Biochemist: The target is the bacterial FMN reductase (NADH) NtaB: MDEKAKKTALRMIPYGLYVLTSRSSEGAAAATVNWVTQASFEPPLVVVAVKTDSRIYGVLRSSGAFALNFLGKDQGEVAYAFFKPVESDERQIGGHEYDVGTTGSPILRAAPAFVECRVTDVVERGDHAVVVGEVVEAGVRREPEGRPDEAILWLKDLGPKIFYGG

The starting minibinder is: GYTAEELIAMNDAQLMKAFFQGVMAILEAAGPDGPVEDLERDHAQLIQDFENVLAERPGKTEKQKQESLNAMKEFGQQNLDNAILDNQ

A model of the two together, with the target as the first chain:
């Protein structure tokens, strides 16, 4: 397989940026992710790819639930906060205040919108597991201006040479 | 860029952003035909500079410092590998 062609083709996939959160009896975890897509209308399913050696993956597998926290265009610093493992307590995760969602997952107060999911399937075949979640709760804290998919922070908004994929 | 004192005073998100900007600056300066050895050297120096900054930041455990460094190394290497492949 032509490695340059593979890399170029896979980098044509567009990505938003999201903060994945989850909580188990061992505590809360969060990580910025970009490999996210909707996968069904009925039931409403989303897919997120999660590094199998990450703390967020372990917490998510233990709880069977997670939230995706959406970010506005001006929230790049929120995304940067969660590029590494973070500490949490009952009021903050990674220095950000959160509410406890219906699934127990942290919902970042700074996030303009969120969905909460229950895990239905996990496929472990590579360095990221494919996690399928059924959407069981959703909220909008700040209405998007214009198209919702244009109002969110995209990976490319962090810089013209920024890639994660390929 | 930033002085060591400025970087040491940053919070984690700001420091990560500054590191990303450093990686992008290396890639911009080298351009599409930059020698691999120059990219690897400049990246290794950037990692060392940020490791030194992490060591001097107050209120962080050794685990927290290592977690930040690991994330920097992963991001930096991913983007260097992309640039190296593009130059071939």
């Amino acid at each position: 397989m032509d490695e340059k062609a593979k890399k170029t083709a896979l980098r044509m996939i567009p990505y938003g940026l999201y903060v994945l959160t989850s909580r188990s009896s061992e505590g809360a975890a969060a990580a910025t992710v970009n490999w996210v897509t909707q996968a069904s209308f009925e039931p409403p399913l989303v897919v997120v790819a999660v590094k199998t050696d990450s703390r967020i993956y372990g917490v998510l597998r233990s709880s069977g639930a997670f939230a995706l926290n959406f970010l506005g265009k001006d929230q790049g610093e929120v995304a940067y906060a969660f590029f590494k493992p973070v500490e949490s307590d009952e009021r903050q995760i990674g220095g950000h205040e959160y509410d406890v969602g219906t699934t127990g997952s942290p919902i970042l107060r700074a996030a303009p919108a969120f969905v909460e999911c229950r895990v239905t399937d996990v496929v472990e075949r590579g360095d990221h597991a494919v996690v399928v979640g059924e959407v069981v709760e959703a909220g909008v804290r700040r209405e998007p201006e214009g198209r919702p998919d244009e109002a969110i922070l995209w990976l490319k908004d962090l810089g013209p040479k920024i890639f994660y994929g390929g | 860029g930033y002085t060591a004192e400025e970087l040491i005073a940053m919070n984690d998100a700001q420091l990560m952003k500054a590191f990303f900007q450093g990686v992008m600056a290396i890639l911009e300066a080298a351009g599409p035909d930059g020698p691999v050895e120059d990219l690897e050297r400049d990246h290794a120096q950037l990692i060392q500079d940020f490791e030194n900054v992490l060591a001097e930041r107050p209120g962080k455990t050794e685990k927290q410092k290592q977690e930040s460094l690991n994330a920097m190394k992963e991001f930096g290497q991913q983007n260097l590998d992309n640039a190296i492949l593009d130059n071939q």

Every structure and outcome here is a computational prediction, with no assay behind it.

The first trial changes the binder's Ala71 to Gly, Glu74 to Asp and Asn82 to Arg. What happens?

Structural biologist: In helix 4, Ala71 touches target Lys84, Glu74 salt-bridges target Lys51, and Asn82 hydrogen-bonds to target Lys7. Computed binding goes down, so the starting design remains the template. No reliable pose emerges, but arginine may repel Lys7, and glycine may loosen the helix.

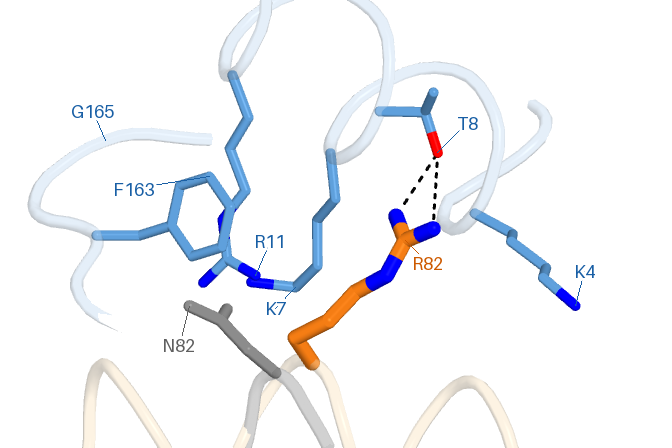
Asn82 to Arg, old side chain gray and new orange, with target residues including Lys7 and Arg11 in blue. Here and below, any dashes link polar atoms that lie close in one sampled model; the description keeps to bonds found in a majority of the models.

Biochemist: What about Ala13 to Ile, Phe20 to Val and Met24 to Trp?

Structural biologist: These helix 2 residues together cover target Tyr80, Ala81, Phe83, Lys161 and Ile162. The mutations are predicted to diminish binding. The placement is uncertain, though valine may be too small to replace the ring.

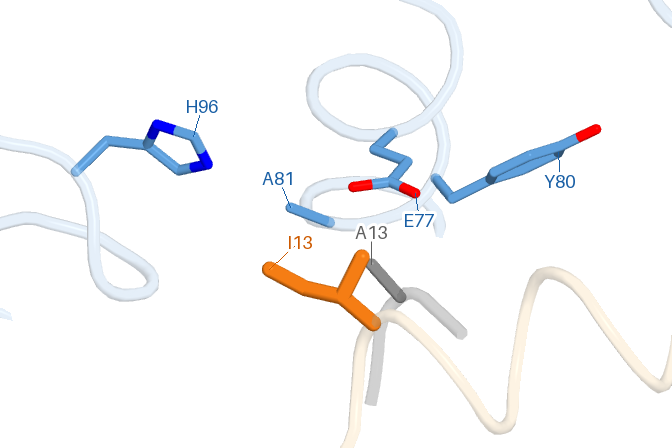
Ala13 to Ile, near target Tyr80 and Ala81.

Biochemist: And Phe20 to Trp with Glu67 to Tyr?

Structural biologist: Phe20 meets target Tyr80, Phe83 and Ile162, while Glu67, in helix 4, rests on target Pro85. Computed binding drops sharply. Without a trustworthy pose, the cause is unclear.

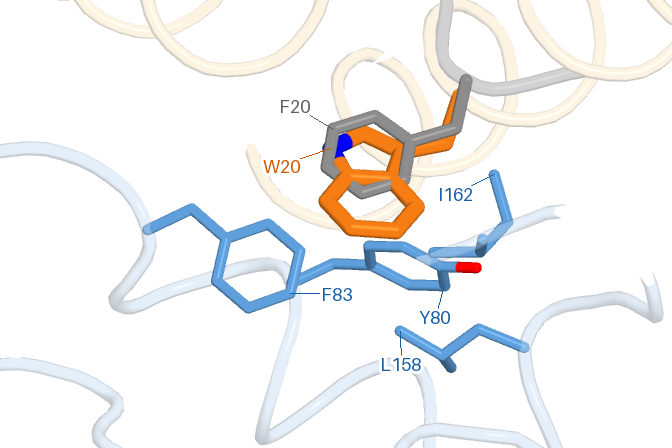
Phe20 to Trp, among target Tyr80, Phe83, Leu158 and Ile162.

Biochemist: Suppose Phe20 to Trp comes with Gln78 to Met?

Structural biologist: Phe20 has those same contacts, and Gln78, in helix 4, only grazes the target's tail around Phe163. This pair is predicted to boost binding and enters the template. Trp20 keeps the old partners and adds target Tyr164, Met78 lies against target Phe163 and Tyr164, and binder Asn79 gains packing against Phe163. Burying more nonpolar surface probably helps, which casts suspicion on Tyr67 in the previous trial.

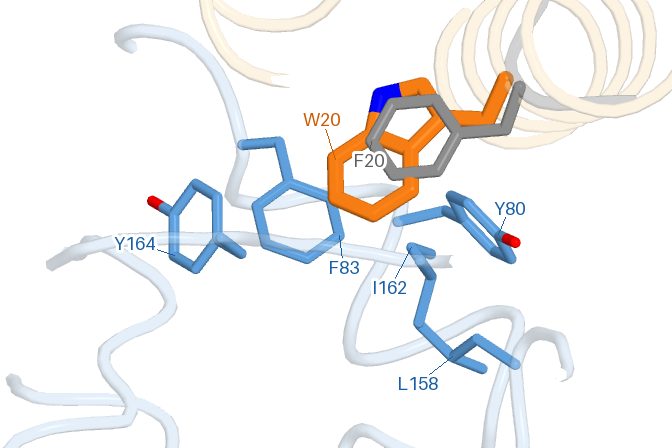
Phe20 to Trp, with target Tyr80, Phe83, Ile162 and Tyr164.

Biochemist: How do Glu28 to Lys, Glu67 to Asp and Met78 to Ile fare?

Structural biologist: Glu28, in helix 2, brushes target Lys161, Glu67 sits by target Pro85 and Glu87, and Met78 spans target Phe163 and Tyr164. Computed binding falls. Asp67 keeps Pro85, and binder Trp20 and Met24 gain contacts, but Lys28 has no steady partner and Ile78 loses Phe163. Isoleucine's shorter reach may be part of the cost.

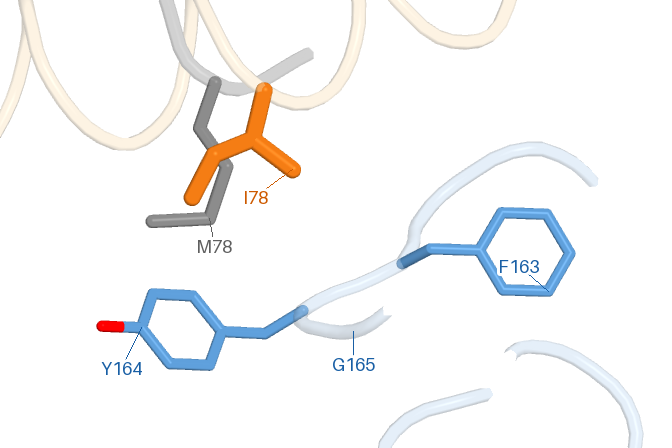
Met78 to Ile, beside target Phe163 and Tyr164.

Biochemist: What of Lys17 to Glu, Ser68 to Arg and Asp86 to Glu?

Structural biologist: Lys17 leans on target Tyr80, Ser68 skims target Lys84, and Asp86 bonds with target Lys4 and Lys7. The trial is predicted to diminish binding greatly. No dependable pose results, but Arg68 might repel Lys84.

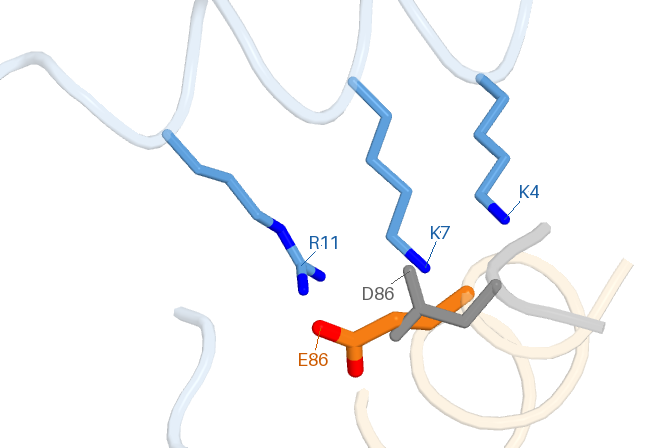
Asp86 to Glu, with target Lys4, Lys7 and Arg11.

Biochemist: And Asp12 to Leu, Asn82 to Ile and Asp86 to Asn?

Structural biologist: Asp12 salt-bridges target Lys84, while Asn82 and Asp86 both engage target Lys7. Computed binding goes down steeply. The new contacts are uncertain, but losing both acids probably costs their salt bridges.

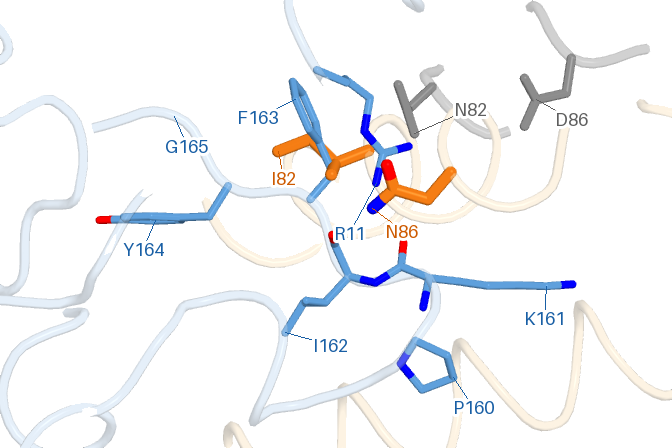
Asn82 to Ile and Asp86 to Asn, overlaid on the template's pose, with target Arg11 and Phe163.

Biochemist: What follows from Lys17 to Tyr, Asn79 to Arg and Asn82 to Leu?

Structural biologist: Lys17 touches target Tyr80, Asn79 hydrogen-bonds to the backbone of target Phe163, and Asn82 contacts target Lys7, Arg11 and Phe163. There is a large fall in computed binding and no convincing pose. The small amides may supply hydrogen bonds that their replacements cannot match.

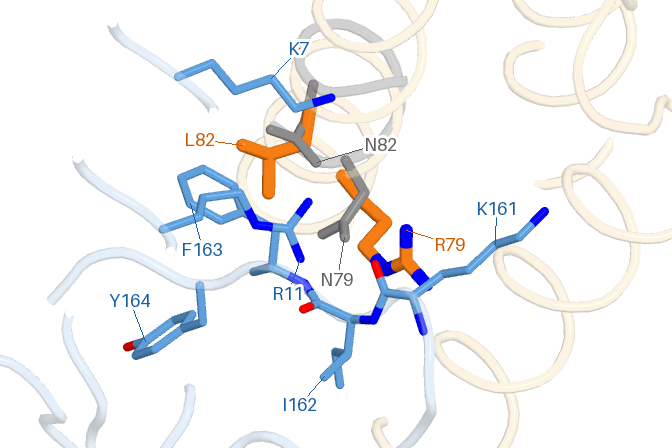
Asn79 to Arg and Asn82 to Leu, overlaid on the template's pose, with target Lys7, Arg11 and Phe163.

Biochemist: How about Gln64 to Val, Phe75 to Trp and Asn79 to Thr?

Structural biologist: Gln64 just reaches target Glu87, Phe75 rests on target Ile162, and Asn79 holds target Phe163. Computed binding plunges. The arrangement is unresolved, though tryptophan could crowd the site and threonine could miss the backbone bond.

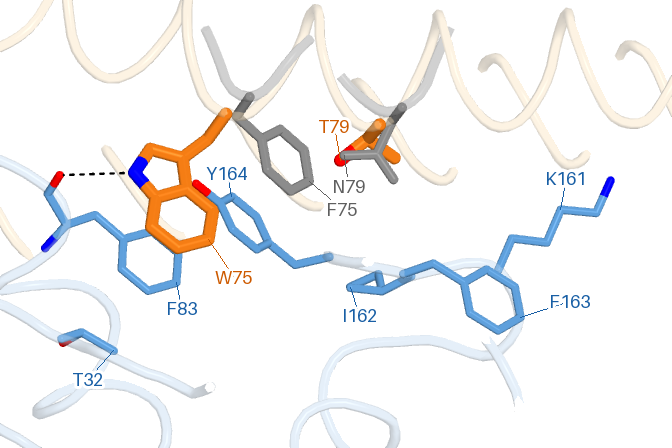
Phe75 to Trp and Asn79 to Thr, near target Ile162, Phe163 and Tyr164.

Biochemist: And Met16 to Lys, Ala71 to Tyr and Asp86 to Gln?

Structural biologist: Met16 lies against target Tyr80, Phe83 and Lys84, Ala71 also meets Lys84, and Asp86 pairs with target Lys7. These mutations are predicted to diminish binding severely. With no firm pose, I can only infer that a charge suits the aromatic patch poorly, or that tyrosine lacks room.

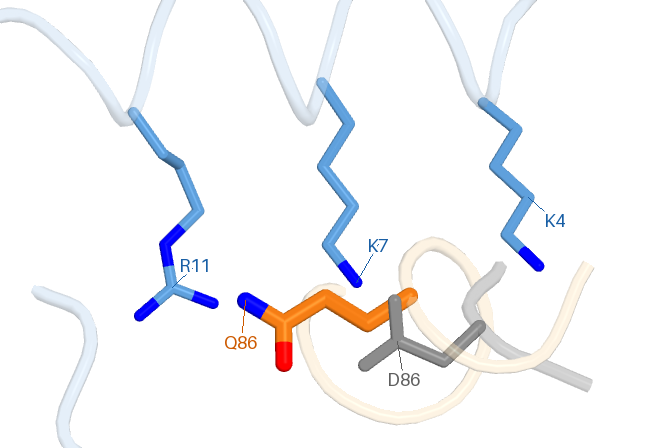
Asp86 to Gln, overlaid on the template's pose, with target Lys4, Lys7 and Arg11.

Biochemist: What do Met24 to Asp, Pro32 to Asp and Ala55 to Lys do?

Structural biologist: Met24 touches target Lys161 and Ile162. Pro32, in a loop, and Ala55, in helix 3, make no lasting target contact. Computed binding goes up, and all three join the template. Asp24 nestles against target Gly159 and Pro160 and hydrogen-bonds to the backbone of Lys161 and Ile162. Asp32 salt-bridges Lys161, while Lys55 stays unengaged. Binder Leu27 and Phe75 pick up target Lys161 and Tyr164 respectively, though binder Asn82 loses target Arg11. The acids plausibly suit this target loop's backbone amides and positive charge, but neither is tested alone.

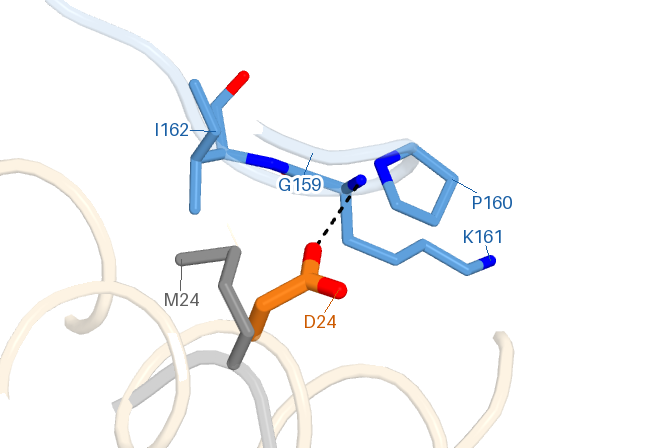
Met24 to Asp, beside target Gly159, Pro160, Lys161 and Ile162.

Biochemist: What about Met16 to Val with Met78 to Val?

Structural biologist: Met16 covers target Tyr80 and Phe83, and Met78 covers target Phe163 and Tyr164. Computed binding falls a long way. Val16 keeps both partners, but Val78 loses Phe163, and binder Asp24 and Asn82 lose hydrogen bonds. Valine is short and a poor helix former, so it may unsettle the wider interface.

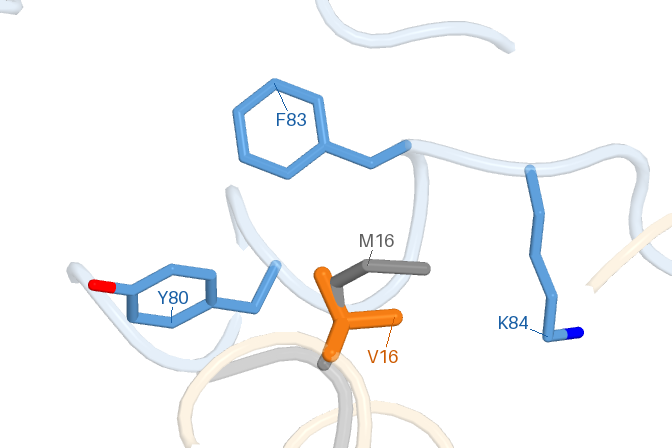
Met16 to Val, with target Tyr80, Phe83 and Lys84.

Biochemist: And Trp20 to Asn with Ala71 to Leu?

Structural biologist: Trp20 now sits among target Tyr80, Phe83, Leu155, Leu158, Ile162 and Tyr164, and Ala71 adjoins target Lys84. The pair is predicted to diminish binding heavily. No credible pose appears, but small, polar asparagine is unlikely to fill that hydrophobic pocket.

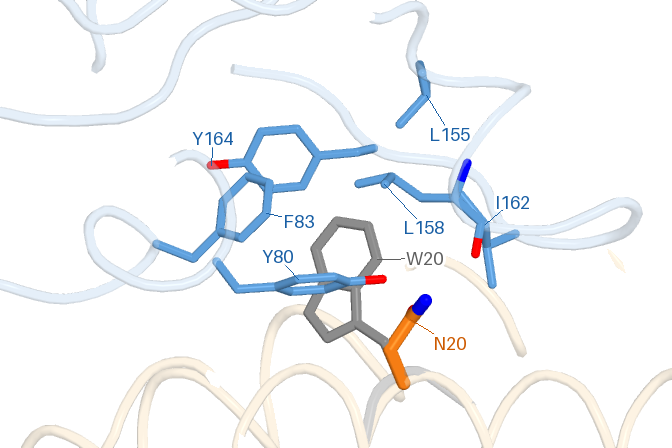
Trp20 to Asn, overlaid on the template's pose, with target Tyr80, Phe83 and Tyr164.

Biochemist: How do His43 to Phe, Glu67 to Asp and Lys73 to Arg turn out?

Structural biologist: His43, in helix 3, and Lys73, in helix 4, have no stable target partner, while Glu67 touches target Pro85 near target Glu87. The trial is predicted to boost binding and becomes the template. Asp67 keeps Pro85 without the close approach to Glu87, Phe43 and Arg73 stay off the interface, and binder Asn79 loses target Ile162. Reduced repulsion may help, but Asp67 also appears in an earlier losing trial, so the contacts do not fully explain the gain.

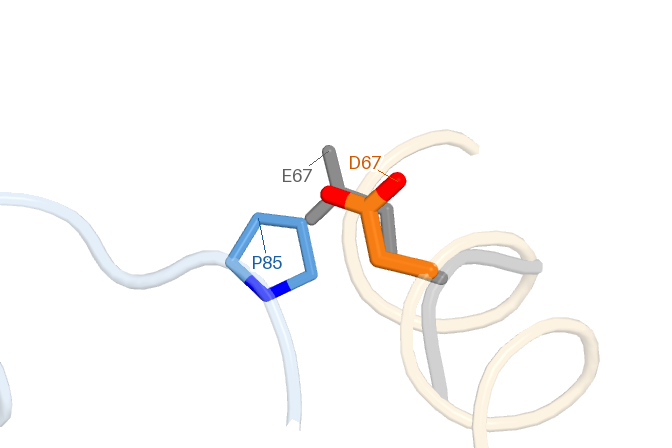
Glu67 to Asp, beside target Pro85.

Biochemist: What of Lys17 to Leu, Asp67 to Pro and Glu74 to Pro?

Structural biologist: The old residues meet target Tyr80, Pro85 and Lys51 respectively. Computed binding goes far down, with no settled pose. The prolines probably disrupt helix 4, and Pro74 cannot form a salt bridge.

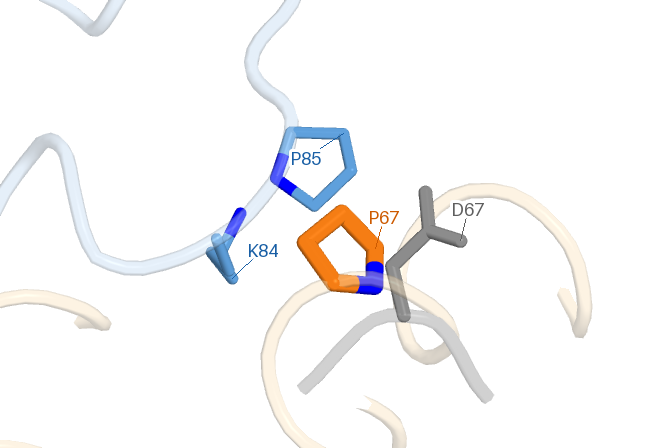
Asp67 to Pro, overlaid on the template's pose, with target Lys84 and Pro85.

Biochemist: And Ala13 to Arg, Trp20 to Met and Asp86 to Tyr?

Structural biologist: Ala13 fits against target Tyr80 and Ala81, Trp20 fills the pocket, and Asp86 salt-bridges target Lys7. Computed binding declines sharply. The geometry is doubtful, but crowding, an underfilled pocket and a lost charge pair could each contribute.

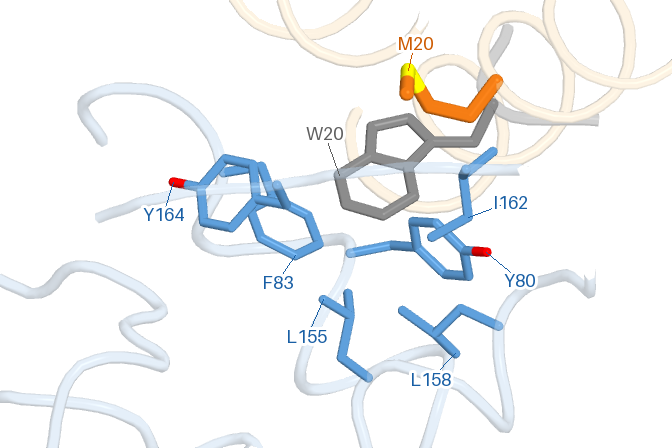
Trp20 to Met, overlaid on the template's pose, with target Tyr80, Phe83 and Ile162.

Biochemist: Which design is best overall?

Structural biologist: The current template, with computed binding far above the start and a confidently predicted interface. It carries Trp20, Asp24, Asp32, Phe43, Lys55, Asp67, Arg73 and Met78: GYTAEELIAMNDAQLMKAFWQGVDAILEAAGDDGPVEDLERDFAQLIQDFENVLKERPGKTEKQKQDSLNAMREFGQMNLDNAILDNQ

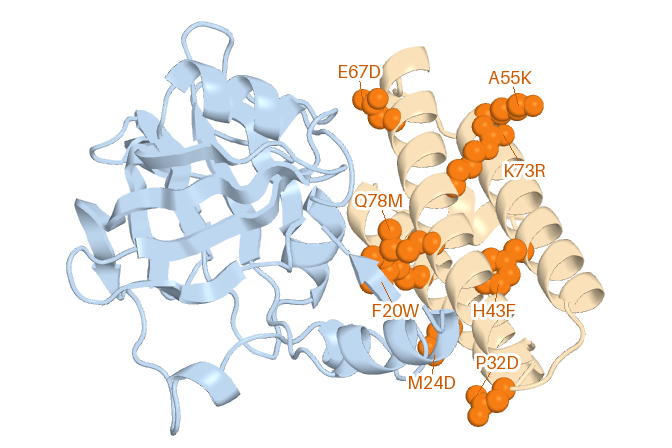
The final complex, target pale blue and binder pale orange, with side chains that differ from the start as orange spheres.

Biochemist: So what does this target want from a binder?

Structural biologist: The predictions favor a hydrophobic center on helices 2 and 4: a large aromatic at position 20 for the pocket, Phe75 against target Ile162 and Tyr164, and long, flexible Met16 and Met78 against the target's aromatic rings. Around it, they favor short polar Asp24 and Asn79 for the target backbone from Lys161 to Phe163, and Asn82 for target Lys7. Acids at binder positions 12, 74 and 86 pair with target Lys84, Lys51 and Lys7, whereas Asp32's salt bridge is not among the final contacts.

They disfavor shrinking position 20, branched residues at 78, bulk at Ala13 or Ala71, prolines in helix 4, and removing the acids that face lysines. Since the mutations always come in groups, each of these preferences remains an inference.